Engineer: The target is a helix-turn-helix domain protein from Collimonas: MRKSDNYASAWDPIANAAEQAGNLHTRSELLEKIGEIVQQSGWTDADAANHCGVSQARMDDLLCGRVAHFSLDALVNIATALGLHVHVELAPA

The starting design is a 67-residue minibinder: SLDEDLNKYLKILDSLKKILEEGERNGESGDDVIDKSDDVFDDLADISENFRDIADEMRRRFRRSFA

Predicted starting complex, target first:
């Protein structure tokens, strides 16, 4: 049996990371745009958390850019709570 | 910024791809491939807090393939 089977499975974590890069990019973009709106609002952190429907600890995560702590679903829900519509366009890479 | 960090992430994924491509082409041992990849996973973990858990999980799965 060739050693290619070990190499084949080693591609799996790399392929998964590459597939998730687009997801990470989209989450990063949403997080940054939400953070800009919150920062420009004049809200206290407590008011911002309340408007976004999250805890103050999660508001801190958002404002610090901790994108790993947010799913795409959570970011869409936060945007919706702030009165925003999330519009999506697809383009070739 | 997150954009700069994401660009580093993508470049690091390219480096891992190249290590696997060369290792497979040259018939390198799993131990040699793991050794080369460890520096790359360290770089991935050092991008920011956002990438530390990703790097750790990828390293574990990567190493398991050569166990």

Where do they meet?

Analyst: Binder helices 1 and 3 cover a largely nonpolar, helical stretch of the target, from Tyr7, Ala10 and Trp11 through Ile14, Ala17 and Ala21 to Leu24 and His25. The complexes are models and the binding outcomes are predictions drawn from them, not measurements.

Engineer: With the starting design as the baseline, binder Leu16 rests on target Ile14, and Arg61 on target Pro13. Should L16G/R61F be considered a gain-of-binding variant?

Analyst: No, it is predicted to lose binding heavily, and no reliable complex emerges. Glycine removes a packing side chain and may loosen helix 1, though its effect can't be separated from R61F.

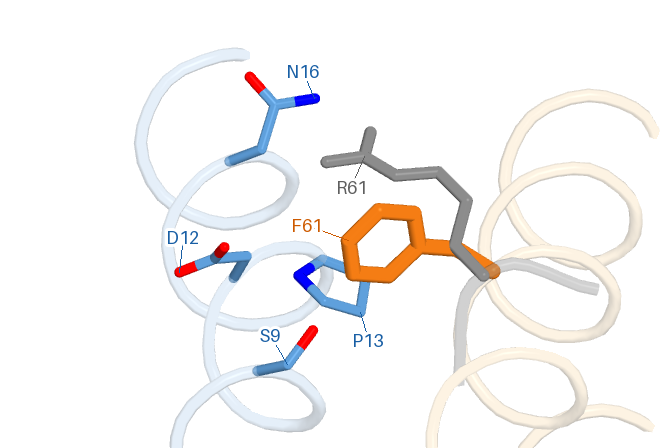
R61F near target Ser9, Asp12, Pro13 and Asn16, with the old side chain gray, the new one orange and target residues blue. In every panel, a dashed line is a polar contact in that particular model; only those that persist from model to model count as bonds in the text.

Engineer: Binder Leu10 grazes target Ala21, Glu28 hydrogen-bonds through its backbone to target Tyr7, and Phe51 meets target Leu24. How would you describe the impact of L10K/E28D/F51E?

Analyst: Strongly negative, by prediction. The binder can't be placed with confidence, perhaps because Lys10 and Glu51 bring charges to a nonpolar surface, where shedding water is costly.

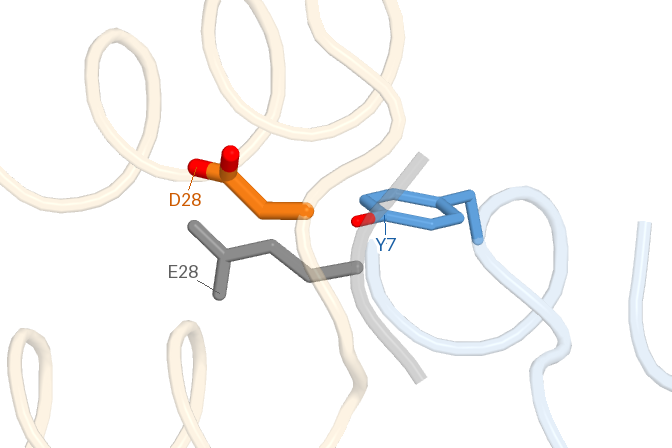
E28D beside target Tyr7.

Engineer: Binder Leu2 touches target Ser28 and Glu32, while binder Tyr9 touches target Ala21 and hydrogen-bonds to the target's Ala17 backbone. Would swapping in L2Y/Y9M be an upgrade?

Analyst: No, a predicted downgrade. Tyr2 keeps only target Ser28, Met9 touches both alanines without the hydrogen bond, and binder Asn50 loses its bonds to target Gly65 and Val67. The new shapes may shift how the binder sits.

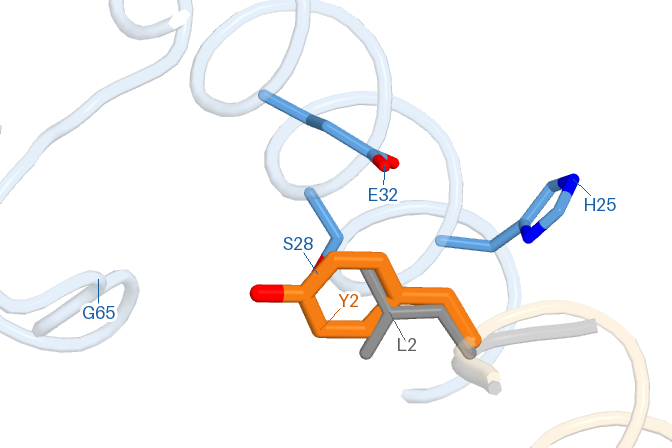
L2Y near target His25, Ser28, Glu32 and Gly65, with the old binder overlaid on the new pose.

Engineer: Binder Leu13 covers target Ala17 and Ala18, and Glu21 lies against target Trp11. Does L13A/E21Q gain binding?

Analyst: No, it is expected to lose binding. Gln21 keeps the tryptophan contact, but Ala13 hardly reaches the target. Small target alanines probably need a larger partner to fill the space over them.

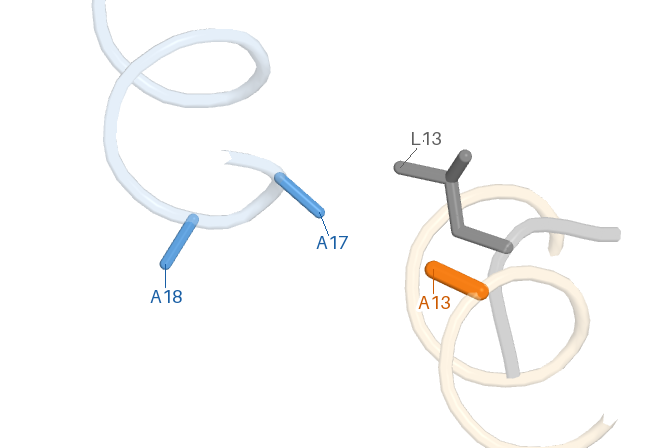
L13A beside target Ala17 and Ala18.

Engineer: Binder Lys17 lies along target Trp11 and Ile14, and Met58 touches target Ala17. What is the impact of K17R/M58L?

Analyst: Positive in the models, so this becomes the baseline. Arg17 keeps the lysine's partners, while Leu58 spans target Pro13, Ile14 and Ala17. That broader nonpolar fit is a plausible reason, though neither mutation is tested alone.

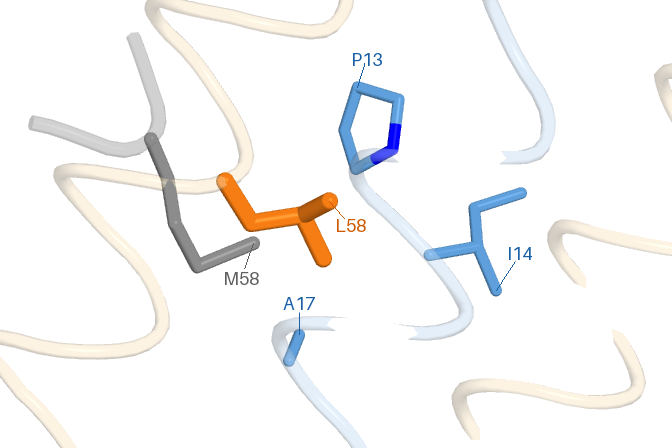
M58L with target Pro13, Ile14 and Ala17.

Engineer: Binder Glu57, in helix 3, has no lasting contact with the target. Suppose someone swaps in E57D. Is that an upgrade?

Analyst: No, a computed downgrade. Asp57 also stays clear of the target, and mixed shifts elsewhere don't explain the result. Aspartate's lower preference for helices may matter.

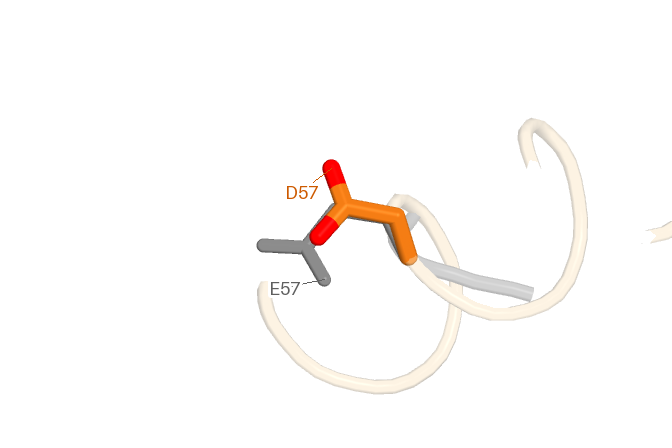
E57D, with the old binder overlaid on the new pose and no target residue close enough to draw.

Engineer: Binder Leu10 now touches target Ala18, Asn50 meets target Leu24 and Val67, and Phe66 covers target Asn6, Tyr7 and Ala10. Is L10Y/N50F/F66S a gain-of-binding variant?

Analyst: No, the predicted loss is large, with no dependable binding arrangement. Serine probably leaves the phenylalanine's patch uncovered, and the two added rings may crowd their surroundings.

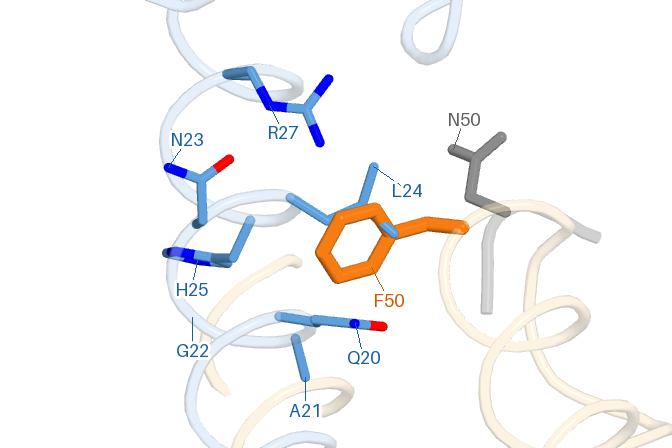
N50F overlaid on the earlier design's pose, near target Gln20, Ala21, Gly22, Asn23, Leu24, His25 and Arg27.

Engineer: In the binder's loop, Glu28 has that backbone hydrogen bond to target Tyr7. How would you describe E28D alone?

Analyst: Positive, the models suggest, and it joins the baseline. Asp28 keeps the bond, binder Leu2 regains target Glu32, and binder Ser65 regains a bond to the target's Ala10 backbone. Aspartate may suit the loop's shape, and the earlier loss with L10K/E28D/F51E likely comes from its companions.

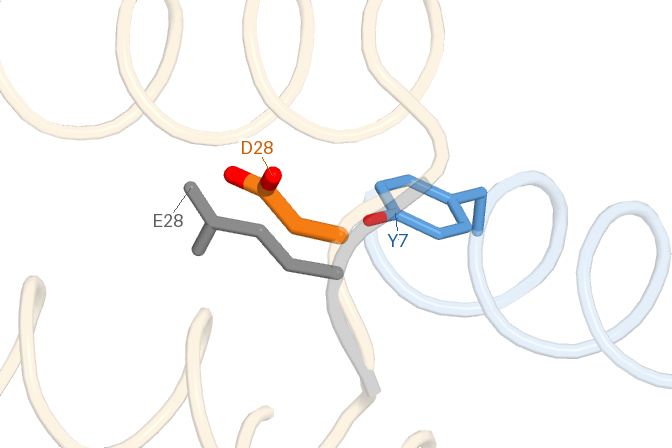
E28D in the binder loop, with target Tyr7.

Engineer: Binder Asp3 hydrogen-bonds to target His25 but sits near the like-charged target Glu29. Binder Val40 is off the interface, and Phe51 covers target Ala21 and Leu24. Would D3R/V40A/F51I be an upgrade?

Analyst: No, a modelled downgrade. Arg3 only brushes the histidine, and neither Ala40 nor Ile51 holds a target contact. Losing the hydrogen bond and the ring's reach may outweigh any relief from repulsion.

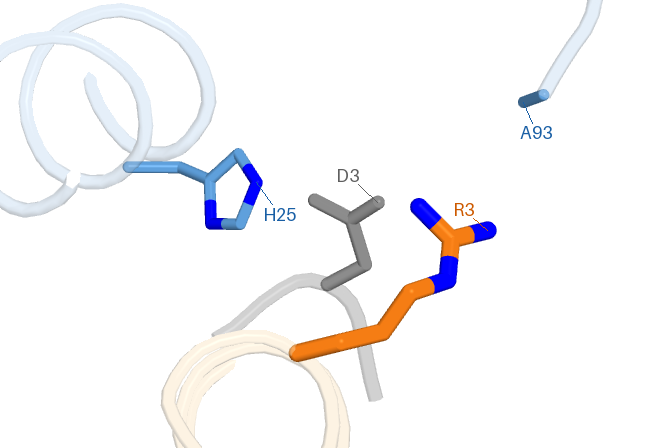
D3R near target His25 and Ala93.

Engineer: D3Q/E21L/F66L replaces that same Asp3, along with Glu21 on target Trp11 and Phe66 on target Asn6, Tyr7 and Ala10. Does it gain binding?

Analyst: No, predicted binding falls sharply. Gln3 still bonds to target His25 and Leu21 still meets the tryptophan, but Leu66 reaches only target Ala10. Neighboring binder Ser65 loses hydrogen bonds too, making the missing ring the main suspect.

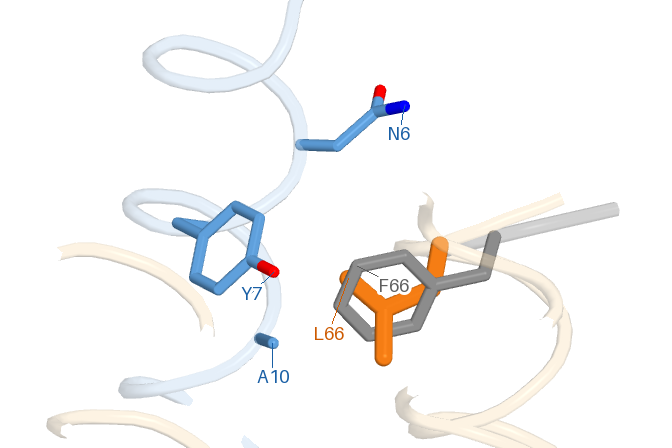
F66L with target Asn6, Tyr7 and Ala10.

Engineer: Binder Phe51 sits on target Ala21 and Leu24, and Ser65 hydrogen-bonds to target Ser9 and Ala10. What impact does F51I/S65A have?

Analyst: A very negative one, as computed. Ile51 scarcely reaches the leucine, and Ala65 touches both partners without bonding to either. The variant probably weakens both ends of helix 3's grip.

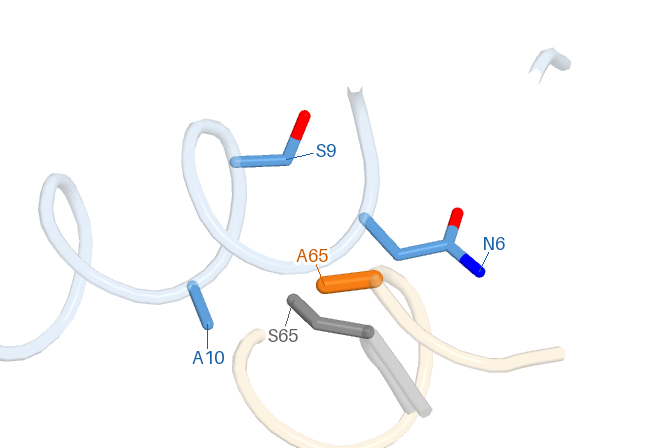
S65A with target Asn6, Ser9 and Ala10.

Engineer: Binder Asn7 grazes target Ala93, Tyr9 rests on target Ala21, and Leu10 on target Ala18. Would N7D/Y9F/L10M be an upgrade?

Analyst: Yes, a predicted upgrade, and all three enter the baseline. Asp7 and Met10 keep the same partners, Phe9 adds target Ala17, and binder Ile54 picks up target Ala21. A ring without a hydroxyl may suit this alanine patch, although the credit can't be divided.

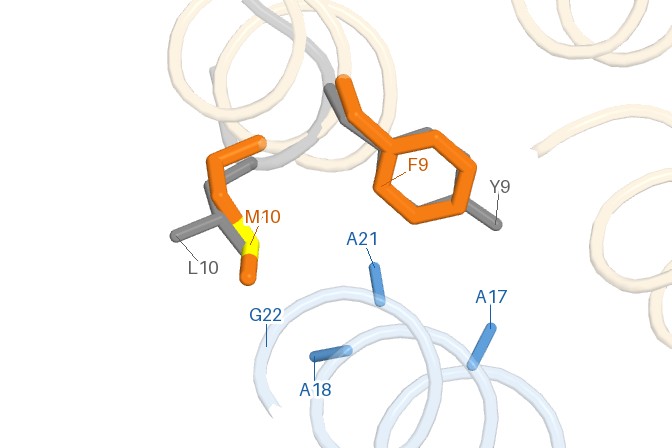
Y9F and L10M with target Ala17, Ala18, Ala21 and Gly22.

Engineer: Binder Leu16 still leans on target Ile14. Should L16E be considered a gain-of-binding variant?

Analyst: No, predicted binding is about the same, so leucine stays. Glu16 keeps the contact, presumably through its carbon stem while the charge faces water. Glycine offers no such stem.

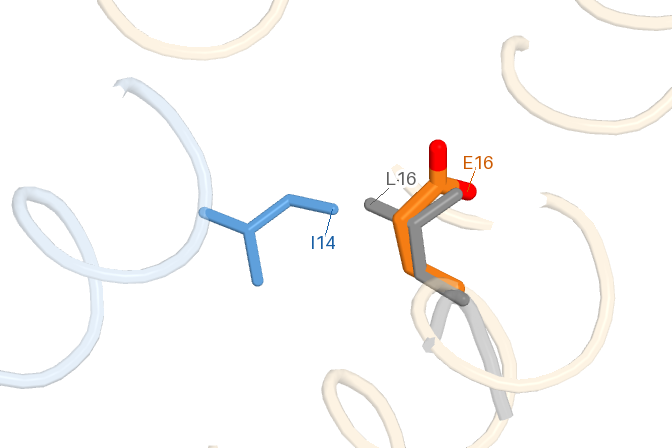
L16E beside target Ile14.

Engineer: Binder Leu6 touches target Ala21 and His25, Phe9 covers target Ala17 and Ala21, and Phe66 meets target Tyr7 and Ala10. How would you describe L6M/F9N/F66I?

Analyst: Severely negative in the predictions, which settle on no convincing complex. Removing two rings likely strips packing from separate parts of the site.

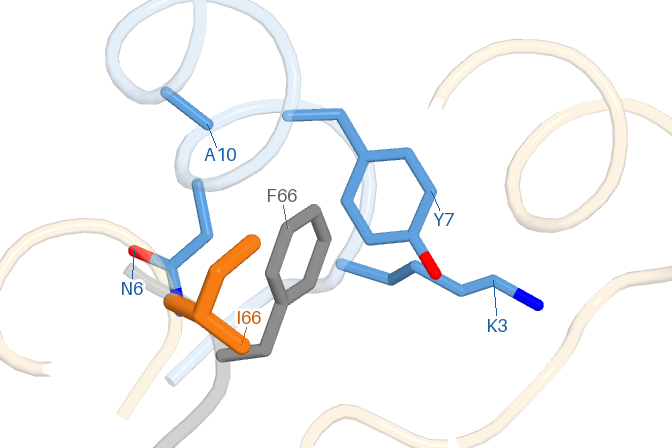
F66I near target Lys3, Asn6, Tyr7 and Ala10.

Engineer: Binder Phe62 sits against target Ala10 and Ile14. Suppose someone swaps in F62Y. Is that an upgrade?

Analyst: No, a major downgrade is expected. Tyr62 keeps no stable target contact. The only addition is a hydroxyl, so this nonpolar spot probably has neither room nor a hydrogen-bond partner for it.

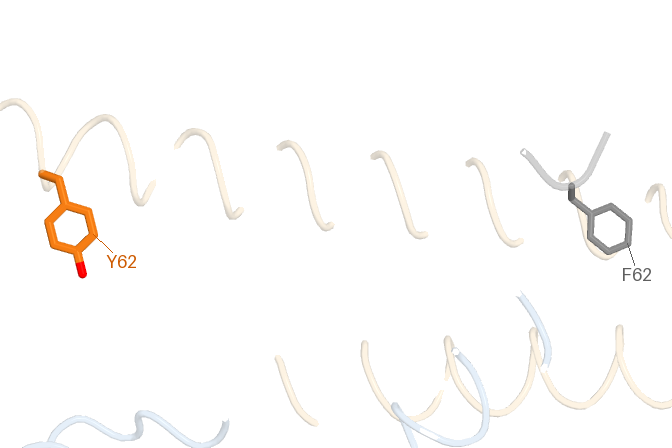
F62Y, with the old binder overlaid on the new pose and no target residue close enough to draw.

Engineer: Binder Asn50 touches target Leu24 and Val67. Does N50F on its own gain binding?

Analyst: No, it loses binding in the models. Phe50 keeps the leucine but trades the valine for target Ser28, suggesting the ring doesn't fit where asparagine does. The loss is milder than with L10Y/N50F/F66S, so the other mutations probably add harm there.

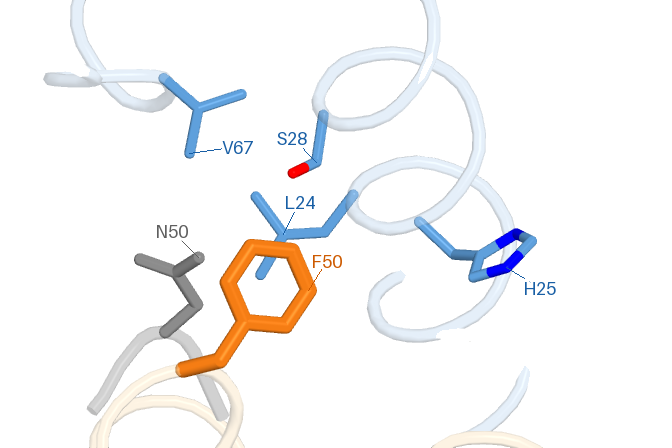
N50F with target Leu24, His25, Ser28 and Val67.

Engineer: Binder Asp3 bonds to target His25, the Gly23 backbone bonds to target Tyr7, and Ile54 spans target Ala17, Gln20, Ala21 and Leu24. What is the impact of D3P/G23F/I54L?

Analyst: Strongly negative, by prediction. Pro3 touches the histidine without bonding, Leu54 loses target Leu24, and Phe23 meets target Lys3 and Asn6 instead. Binder Asp28 and Val33 also lose target Tyr7, so bulk at position 23 may disrupt the tyrosine's niche.

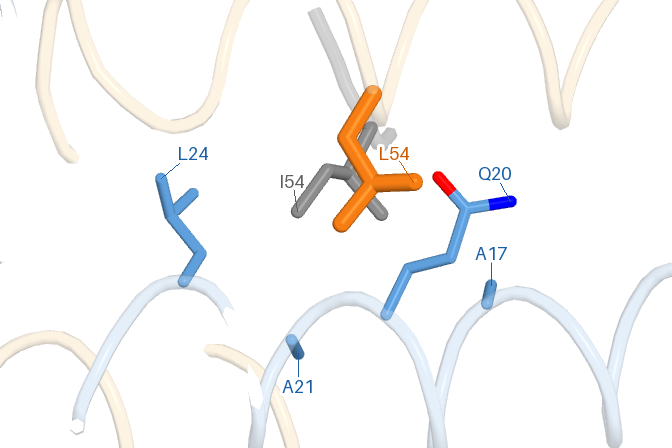
I54L with target Ala17, Gln20, Ala21 and Leu24.

Engineer: Binder Leu2 touches target Ser28, Glu29 and Glu32, Met10 meets target Ala18, and Leu20 fits among target Tyr7, Ala10 and Trp11. Would L2N/M10I/L20F be an upgrade?

Analyst: No, a computed downgrade. Asn2 trades its packing for a backbone bond to target His25, Ile10 keeps its alanine, and Phe20 retains only the tyrosine. Binder Gly23 loses its bond to that tyrosine, hinting that the new ring is too bulky.

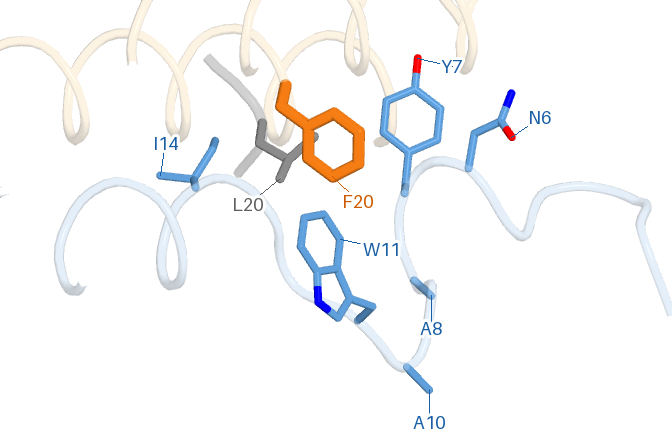
L20F with target Asn6, Tyr7, Ala8, Ala10, Trp11 and Ile14.

Engineer: Binder Asp3 bonds to target His25, and Ser65 to target Asn6, Ser9 and Ala10. Is D3T/S65D a gain-of-binding variant?

Analyst: No, it is predicted to lose binding. Thr3 hydrogen-bonds to target His25 and Glu29, but Asp65 keeps only target Ser9. A carboxylate can't donate hydrogen bonds as serine's hydroxyl does, which may account for the loss.

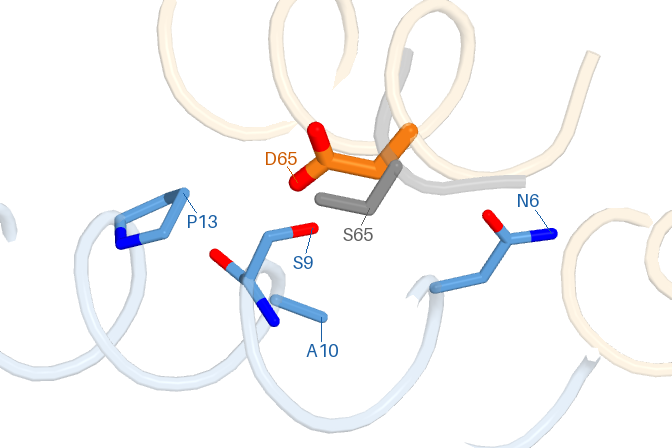
S65D with target Asn6, Ser9, Ala10 and Pro13.

Engineer: Which design comes out best overall?

Analyst: The one carrying N7D/Y9F/L10M/K17R/E28D/M58L. It has a confidently modelled interface and is predicted to bind far better than the start: SLDEDLDKFMKILDSLRKILEEGERNGDSGDDVIDKSDDVFDDLADISENFRDIADELRRRFRRSFA

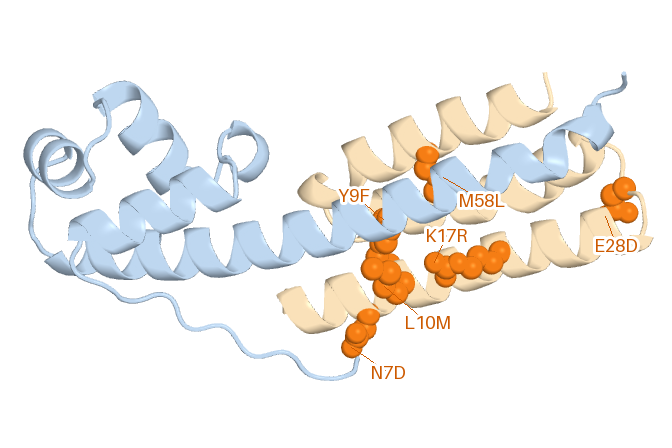
The final complex, with the target pale blue, the binder pale orange and side chains that differ from the start as orange spheres.

Engineer: What does this target want from a binder?

Analyst: The predictions favor closely fitted nonpolar side chains over the target's alanines and Ile14. On the binder, that means Phe9, Met10, Leu13 and Leu20 in helix 1, and Phe51, Ile54, Leu58, Phe62 and Phe66 in helix 3. The case for Phe62 is the most direct, since the others change only in combinations. Long side chains at binder positions 17 and 21 lie against target Trp11, and position 16 accepts leucine or glutamate.

They also favor small residues at the polar contacts: binder Gly23 and Asp28 offering their backbones to target Tyr7, and binder Ser65 hydrogen-bonding around target Ser9 and Ala10. They argue against a hydroxyl on binder Phe62, a ring at 50 and aspartate at 57, even though that position lies off the interface. With less certainty, they discourage shrinking binder Leu13, Phe51 or Phe66, adding bulk at 20 or 23, putting charges at 10 and 51, and giving up the hydroxyl at 65.